# Side-chain replacements in a nanobody against an XkdX family protein

The site on this XkdX family protein from Lactobacillaceae posed a mixed chemical problem. It combined a helical face of aromatic and polar side chains, a loop rich in glycine and serine, and charges of both signs, all to be matched by a 115-residue nanobody. The structures and binding effects described here were inferred by computation, not observed.

Target sequence: MELTATDYEILKAIYTGRVSSGTPVNHFVDYCDNVIGGDPKPLVAAGYIVTDHNEINGLTEKGTKAYEAHAAQESNS

Starting nanobody: QVQLQESGGGLVQAGGSLRLSCAVSGISVSTSDNYWYRQAPGKQRELVAIIDTRGNIDYADSAKGRFTISRDNTKNTVYLQMDNLKPEDTAVYYCNAHYRRRDYWGQGTQVTVSS

The predicted pose of the binder on its target:
């Protein structure tokens, strides 16, 4: 799966704690749509985002590595 | 029991302002994530503003620069200050508090902005 700029903003929101662990998935979907302009459902399905009891619980190892690699590239621009 | 009650809605001319209040009982606004949503007729409900337990604030693009979310912990109340209102802001506005894995919703307050 090739991630877009908005996908990385979604991962960033979780990684930096802007979206807290325990945020309901429906509130998070609305946040992504209305604040970021993106859709987190493909990221959940592809294994980037941890969910538990219909709440966001951080990034997976895959999600963490993807964001960190992207963030390192931005610092070189 | 947890209750949220919105107030402050009404009819206002374009360019005007309204301040919505969400009075909360049964939980503390300082320990919940607080949301304002709105829903216009025939449209999906949309998120407008968030203030989380740490005080971080985010706005939907449609609200940035015009709306301000705040809360008053002593009154246990969340506010939405809406300035420079436009007809497209016409909707029922709902407050939400998320606390300990539960969502609590108000009944909503109507905001109507005439041109």
């Amino acid at each position: 799966m090739e991630l877009t700029a908005t996908d990385y903003e979604i991962l960033k929101a979780i990684y930096t704690g802007r979206v807290s662990s325990g945020t309901p998935v429906n509130h998070f979907v609305d946040y992504c749509d209305n604040v970021i302009g993106g859709d987190p459902k493909p990221l959940v399905a592809a294994g980037y985002i941890v969910t538990d009891h219909n709440e966001i619980n951080g990034l997976t190892e895959k999600g963490t590595k993807a964001y960190e690699a992207h963030a390192a590239q931005e610092s070189n621009s | 029991q947890v209750q949220l009650q919105e107030s402050g809605g009404g009819l206002v001319q374009a360019g005007g302002s309204l301040r919505l209040s969400c009075a909360v009982s049964g939980i503390s606004v300082s320990t919940s994530d607080n949301y304002w949503y709105r829903q216009a007729p025939g449209k999906q409900r949309e998120l407008v503003a968030i203030i989380d337990t740490r005080g971080n604030i985010d706005y939907a693009d449609s609200a940035k620069g015009r709306f301000t979310i705040s809360r008053d912990n002593t009154k246990n109340t969340v506010y939405l200050q809406m300035d420079n209102l436009k007809p497209e802001d016409t909707a029922v506005y709902y407050c939400n508090a998320h606390y300990r894995r539960r969502d609590y919703w108000g009944q909503g307050t109507q905001v109507t902005v005439s041109s």

Residues were numbered sequentially along each chain, without an antibody numbering scheme. Every replacement was in the binder, and each mutant was built from and compared with the running best, initially the starting nanobody.

## 1. I57G/D58I/R101W

In CDR2, the Ile57 backbone hydrogen-bonded to target Arg18, while Asp58 formed a salt bridge with that arginine and packed against target Tyr31 and Val35. In CDR3, Arg101 paired with target Glu55. The I57G/D58I/R101W mutant was predicted to be less able to bind. No reliable pose emerged, but losing the charged partners of Arg18 and Glu55 was a plausible cause.

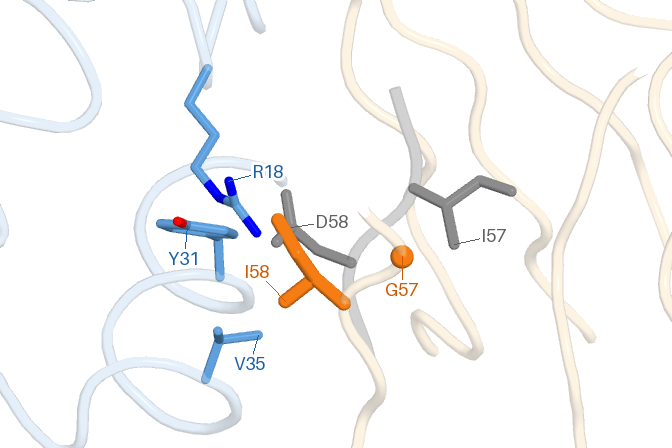
D58I and I57G near target Arg18, Tyr31 and Val35, with old side chains gray, new ones orange and target residues blue. Only one of the repeated predictions is pictured each time, with dashes for its possible hydrogen bonds; only those that persist from model to model count as bonds in the text.

## 2. R54H/R101N

Arg54 in CDR2 hydrogen-bonded to target Ser20 and the Gly17 backbone, and Arg101 reached target Glu55. With R54H/R101N in place, the modelled binder underperformed the running best. Its placement was uncertain; the shorter side chains may have fallen short of these partners.

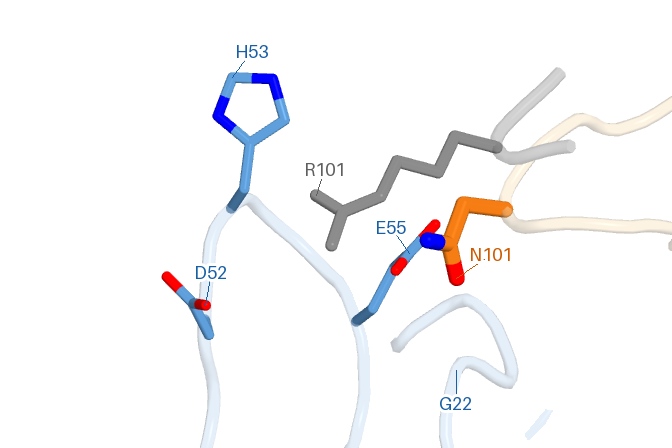
R101N near target Gly22, Asp52, His53 and Glu55.

## 3. D33Y/Y35H/D58K/N96K

Asp33 in CDR1 grazed target Thr23. Tyr35 packed against target His27, Asn96 hydrogen-bonded to it, and Asp58 paired with target Arg18. With these replacements, predicted binding came out weaker, without a dependable pose. Repulsion between the new Lys58 and target Arg18 was one possible contributor.

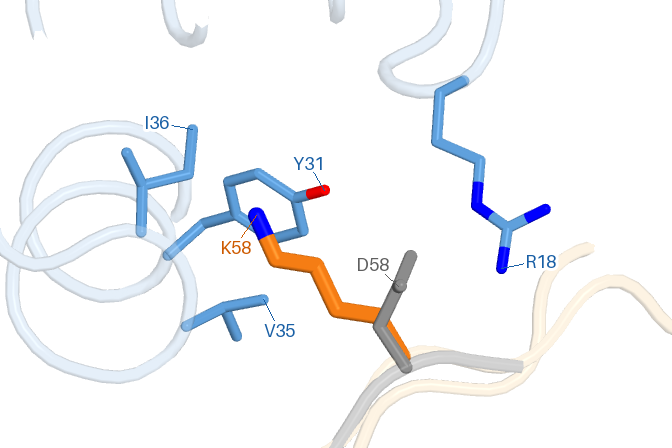
D58K, overlaid on the earlier design's pose, near target Arg18, Tyr31 and Val35.

## 4. R54D/N56S/I57P/D58S

These CDR2 positions faced the target loop: Arg54 bonded to Gly17 and Ser20, Asn56 brushed Arg18, and Ile57 and Asp58 held Arg18 through backbone and charge respectively. The computed effect was to weaken binding. No pose was well defined, though proline may have distorted the backbone and serine could not supply a salt bridge.

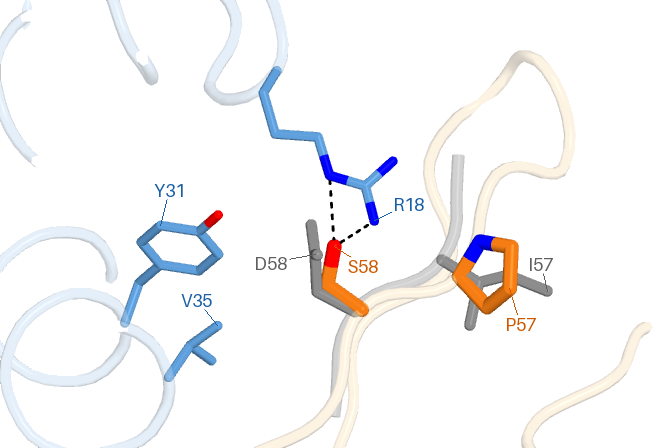
D58S and I57P near target Arg18, Tyr31 and Val35.

## 5. D52E/R101F

Asp52 in CDR2 lay at the edge of target Arg18 and Ser20, and Arg101 paired with target Glu55. For D52E/R101F, modelled binding deteriorated, and the complex was unresolved. Phenylalanine offered Glu55 no complementary charge, although the longer acid at position 52 could equally have been responsible.

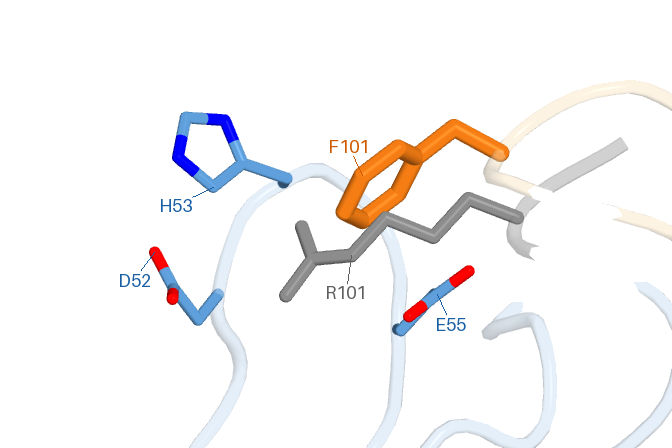
R101F near target Asp52, His53 and Glu55.

## 6. D33E/Y59K

Asp33 and the CDR2 residue Tyr59 made only glancing contact with target Thr23 and Val35, respectively. The D33E/Y59K mutant was expected to be less able to bind. It had no trustworthy pose, and such marginal starting contacts did not explain the loss.

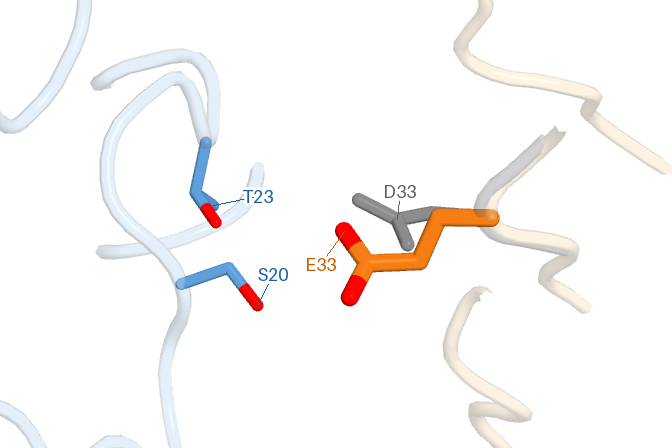
D33E, overlaid on the earlier design's pose, near target Ser20 and Thr23.

## 7. I50S/R54W/I57Y

Within CDR2, Ile50 rested on target Tyr31, while Arg54 and the Ile57 backbone hydrogen-bonded to the target loop. With I50S/R54W/I57Y in place, the binder was predicted to underperform the running best. Its orientation was unsettled. Serine presumably covered Tyr31 poorly, and rigid tryptophan may not have reproduced arginine's hydrogen bonds.

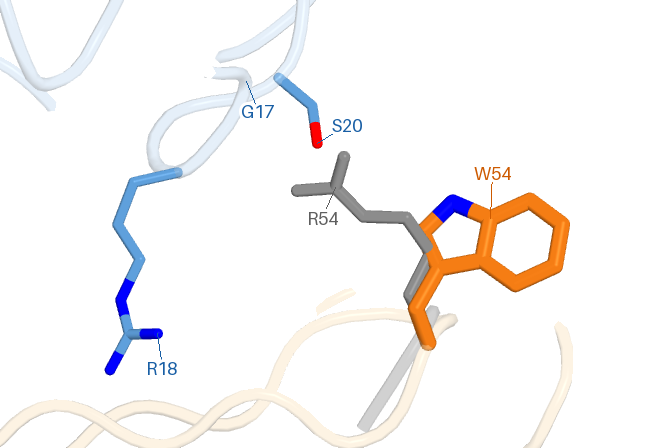
R54W, overlaid on the earlier design's pose, near target Gly17, Arg18 and Ser20.

## 8. D58E/Y59L/R101N/D103L

Asp58 and Arg101 formed salt bridges with target Arg18 and Glu55, Tyr59 skimmed target Val35, and Asp103 in CDR3 hydrogen-bonded to target His27. With these replacements, computed binding came out weaker, with no clear pose. Glu58 kept its charge, but any benefit may have been outweighed by leucine's inability to bond to His27 or by the other changes.

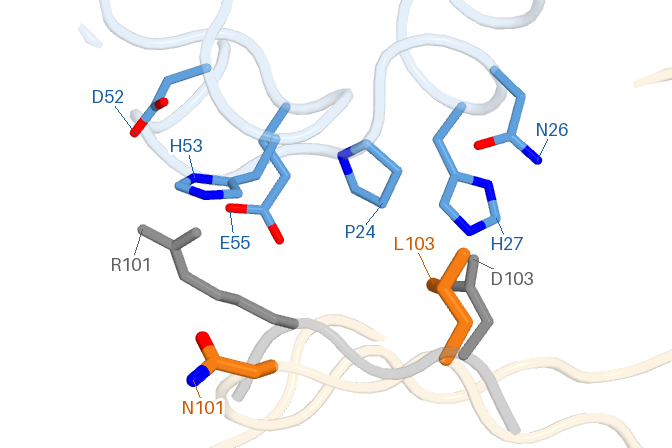
R101N and D103L, overlaid on the earlier design's pose, near target His27, His53 and Glu55.

## 9. Y35N/R101E

Tyr35 in CDR1 lay against target His27, and Arg101 against target Glu55. The predicted effect of Y35N/R101E was to weaken binding. No credible pose was obtained, but the pair removed an aromatic ring and probably brought like charges together.

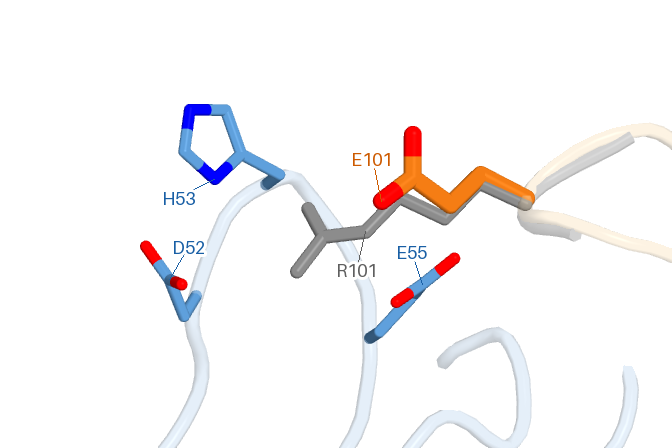
R101E, overlaid on the earlier design's pose, near target Asp52, His53 and Glu55.

## 10. Y35H/D103H

Tyr35 and Asp103 both packed against target His27, and Asp103 also hydrogen-bonded to it. For Y35H/D103H, predicted binding deteriorated and the pose was indeterminate. Histidine may have been an inadequate substitute for the larger ring, the carboxylate, or both.

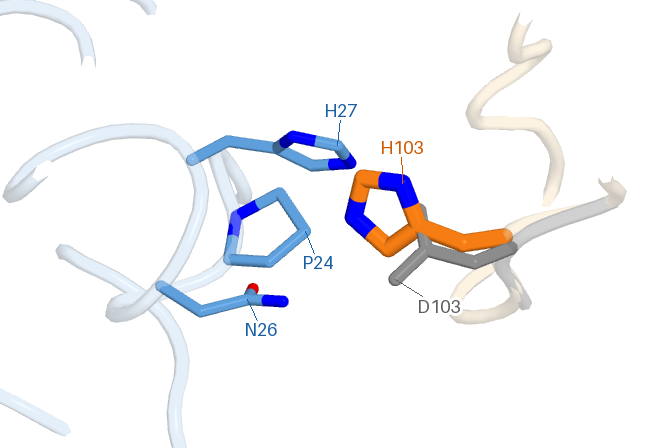
D103H, overlaid on the earlier design's pose, near target Pro24, Asn26 and His27.

## 11. R54I/Y59S/D103A

Arg54 hydrogen-bonded to target Gly17 and Ser20, Tyr59 brushed target Val35, and Asp103 bonded to target His27. This mutant was modelled as less able to bind and could not be placed reliably. Neither isoleucine nor alanine has a hydrogen-bonding side chain, which may have loosened both the loop and helix contacts.

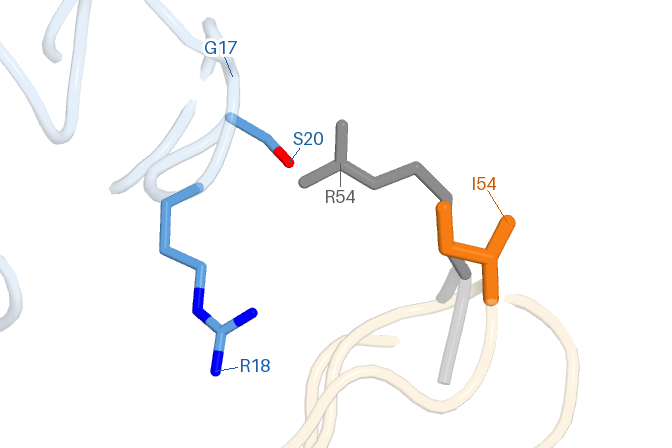
R54I, overlaid on the earlier design's pose, near target Gly17, Arg18 and Ser20.

## 12. Y35T/R101K

Tyr35 covered target His27, and Arg101 paired with target Glu55. With Y35T/R101K in place, the binder was expected to underperform the running best, and its pose was uncertain. Because lysine preserved the charge, the loss of the tyrosine ring or of arginine's particular shape was a likelier cause.

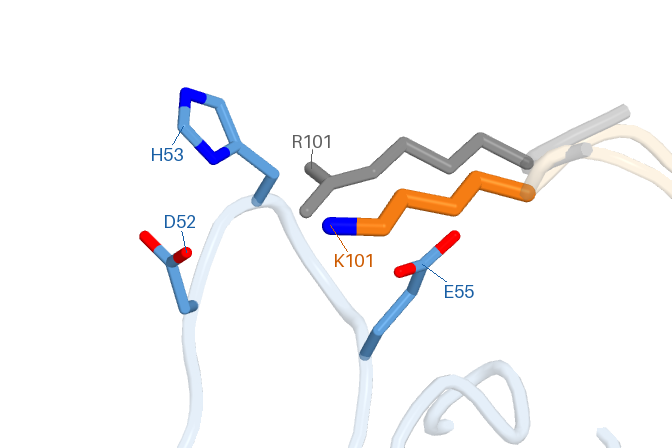
R101K, overlaid on the earlier design's pose, near target Asp52, His53 and Glu55.

## 13. I50A/D52H/N96Y

Ile50 packed against target Tyr31, Asp52 grazed target Arg18 and Ser20, and Asn96 in CDR3 hydrogen-bonded to target His27. With I50A/D52H/N96Y, predicted binding came out weaker, without a convincing pose. Alanine may have left a gap beside Tyr31, while the new rings may have crowded their sites.

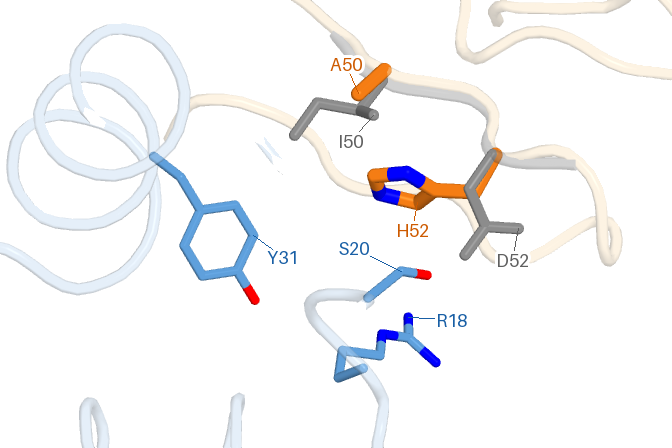
D52H and I50A, overlaid on the earlier design's pose, near target Arg18, Ser20 and Tyr31.

## 14. I50L/D52N/Y99L

Ile50 lay against target Tyr31, Asp52 only skirted target Arg18 and Ser20, and Tyr99 in CDR3 had no persistent target contact. The predicted effect of I50L/D52N/Y99L was to strengthen binding greatly, and this mutant became the running best.

Leu50 kept the Tyr31 packing, and Leu99 remained out of steady contact. Asn52 hydrogen-bonded to the backbone of target Gly17 and Arg18, and binder Asp33 gained a hydrogen bond to target Ser20. An amide can donate to backbone carbonyls where a carboxylate cannot, which offered a plausible explanation, although D52N was not tested alone.

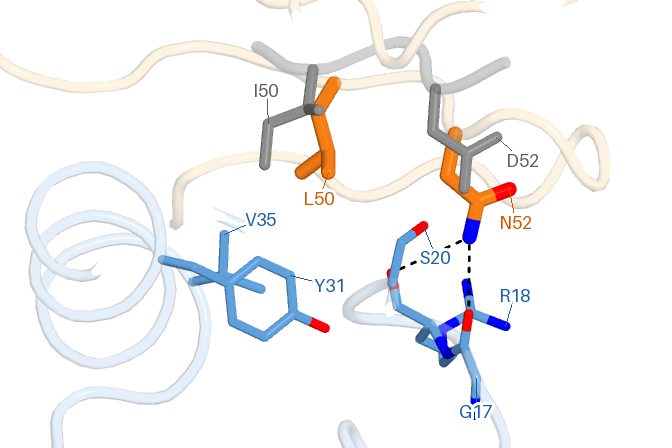
D52N and I50L near target Gly17, Arg18, Ser20 and Tyr31.

## 15. Y35Q/D58T/D103Y

Tyr35 and Asp103 engaged target His27. Asp58 paired with target Arg18, packed against Tyr31 and Val35, and now also hydrogen-bonded to Tyr31. For this mutant, modelled binding deteriorated sharply, and no reliable pose remained. Disturbing the His27 and Arg18 contacts together probably cost too much.

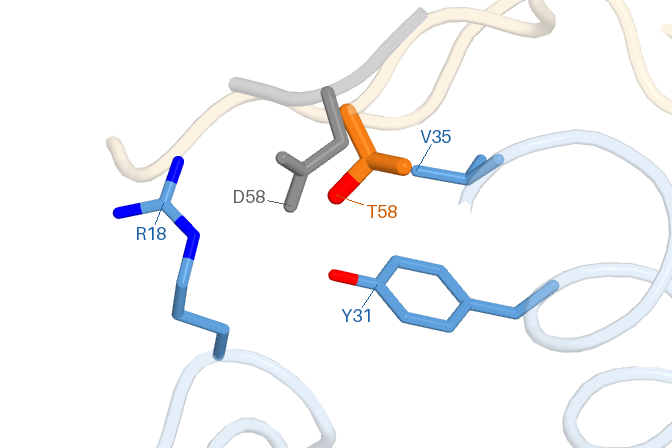
D58T, overlaid on the earlier design's pose, near target Arg18, Tyr31 and Val35.

## 16. H98A/D103E

In CDR3, His98 hydrogen-bonded to the target Gly22 backbone and packed against Pro24, while Asp103 bonded to and packed against target His27. The H98A/D103E mutant was predicted to be better able to bind and was carried forward.

Ala98 retained only the Pro24 packing, and Glu103 only the His27 hydrogen bond. Binder Asn96 gained packing against His27, and binder Arg100 gained contact with target Gly22 and a hydrogen bond to target Asn57. Binder Arg45 lost a salt bridge to target Asp30, and Arg101 lost its packing against Glu55. The smaller residue at 98 may have let CDR3 resettle while glutamate preserved an acidic partner for His27.

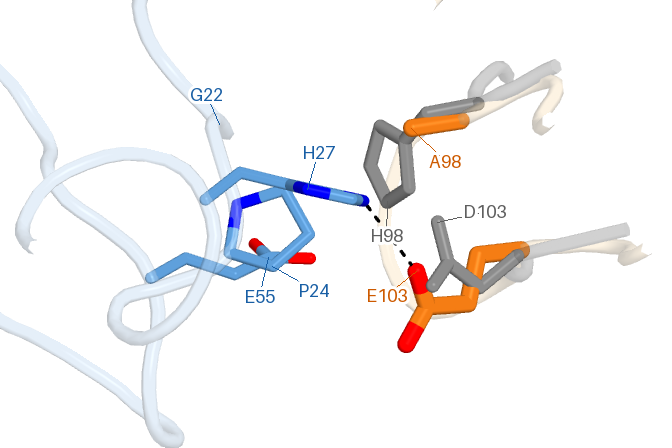
H98A and D103E near target Gly22, Pro24, His27 and Glu55.

## 17. S32Y/D33N/N56D/R100D

Ser32 in CDR1 had no lasting target contact, Asp33 hydrogen-bonded to target Ser20, and Asn56 packed against target Arg18. Arg100 bonded to target Ser21 and Asn57 and touched Gly22. With these replacements in place, the modelled binder outperformed the running best and succeeded it.

Tyr32 made no steady contact, Asn33 bonded to target Thr23, and Asp56 stayed against Arg18. Asp100 used its backbone to bond to target Gly22 and Glu55, although its charge lay close to that of Glu55. Binder Arg54, Asp58 and Leu99 gained packing against target Gly17, Arg18 and Gly22, respectively, while Asn52 lost its Gly17 bond. A closer fit along the loop, and extra negative charge near Arg18, may have outweighed the repulsion.

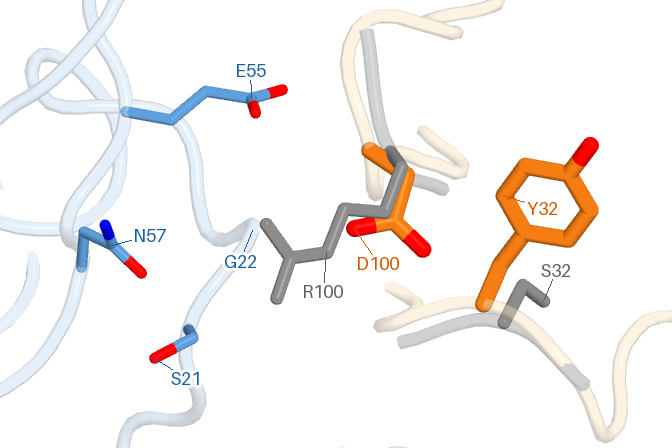
R100D and S32Y, with target Ser21, Gly22, Glu55 and Asn57.

## 18. L50M/Y59W

Leu50 packed against target Tyr31, and Tyr59 lightly touched target Asn34 and Val35. With L50M/Y59W, predicted binding came out weaker than for the running best. Met50 and Trp59 kept the same partners as their predecessors, so the contacts did not explain the decline.

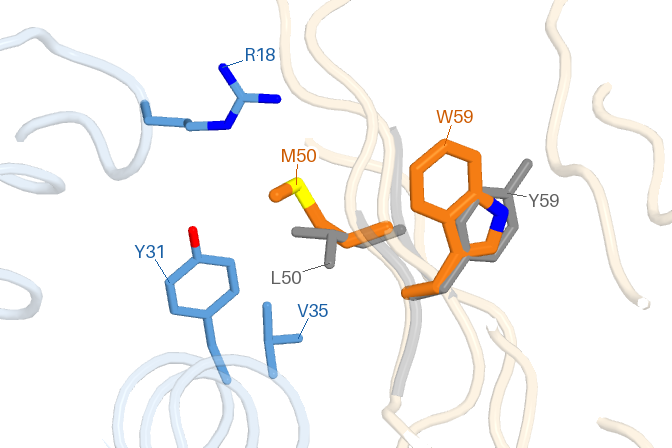
L50M and Y59W near target Arg18, Tyr31 and Val35.

## 19. R54K/L99V

Arg54 now hydrogen-bonded to the target Thr16 backbone and packed against Gly17, while Leu99 rested on target Gly22. The computed effect of R54K/L99V was to weaken binding. Val99 kept its contact, but Lys54 only grazed target Thr16, Gly17 and Arg18. This suggested that the guanidinium group mattered beyond its charge, although the valine could also have contributed.

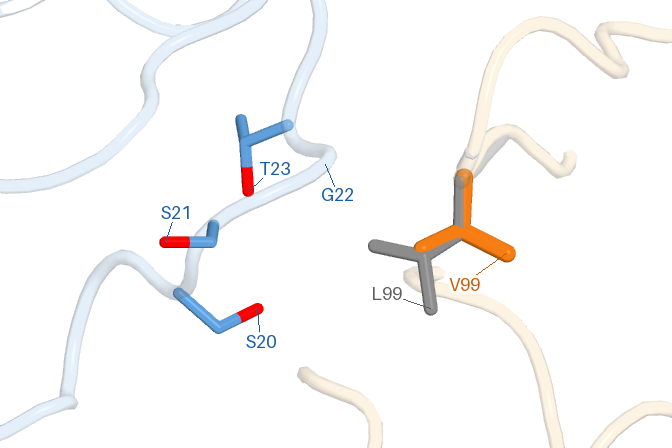
L99V near target Ser20, Ser21, Gly22 and Thr23.

## The best design and the requirements of the site

Mutant 17 was the best overall, carrying S32Y/D33N/I50L/D52N/N56D/H98A/Y99L/R100D/D103E. It was predicted to bind far better than the starting nanobody, with a confidently modelled interface.

Final sequence: QVQLQESGGGLVQAGGSLRLSCAVSGISVSTYNNYWYRQAPGKQRELVALINTRGDIDYADSAKGRFTISRDNTKNTVYLQMDNLKPEDTAVYYCNAALDRREYWGQGTQVTVSS

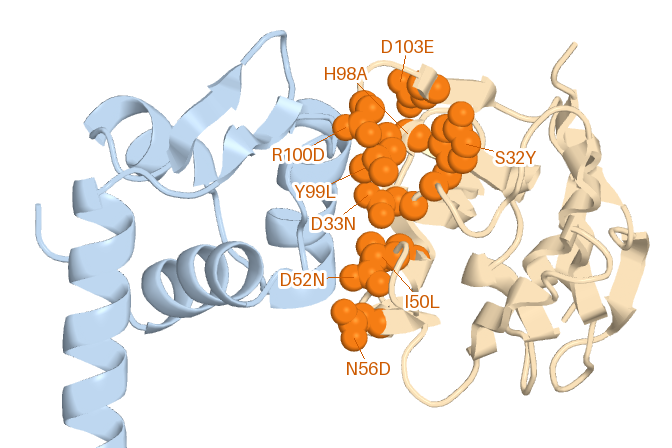
The whole final complex, with the target pale blue, the binder pale orange and side chains differing from the start as orange spheres.

Because replacements were always combined, individual preferences remained inferences. On the target helix, the predictions favored surrounding His27 with binder Tyr35, Asn96 and an acid at 103, and covering Tyr31 with leucine at 50. Framework residues Tyr37, Leu47, Ala60, Asp61 and Trp105, never varied, completed the contact with target His27, Asp30, Tyr31 and Asn34.

Along the target loop, the predictions favored Asp58 and the Ile57 backbone holding Arg18, with Asp56 alongside, and hydrogen-bond donors for the exposed backbone at binder Asn52 and Arg54. They also favored Asn33 facing target Thr23, a small residue at 98 against Pro24, and backbone bonds from binder positions 100 and 101 to the Gly22 and Glu55 region.

Changes to avoid included small residues at 50, lysine or tyrosine at 96, and non-acidic residues at 103. Every mutant that replaced binder Tyr35, Arg54, Ile57, Asp58, Tyr59 or Arg101 was predicted to bind less well, even when the charge was conserved.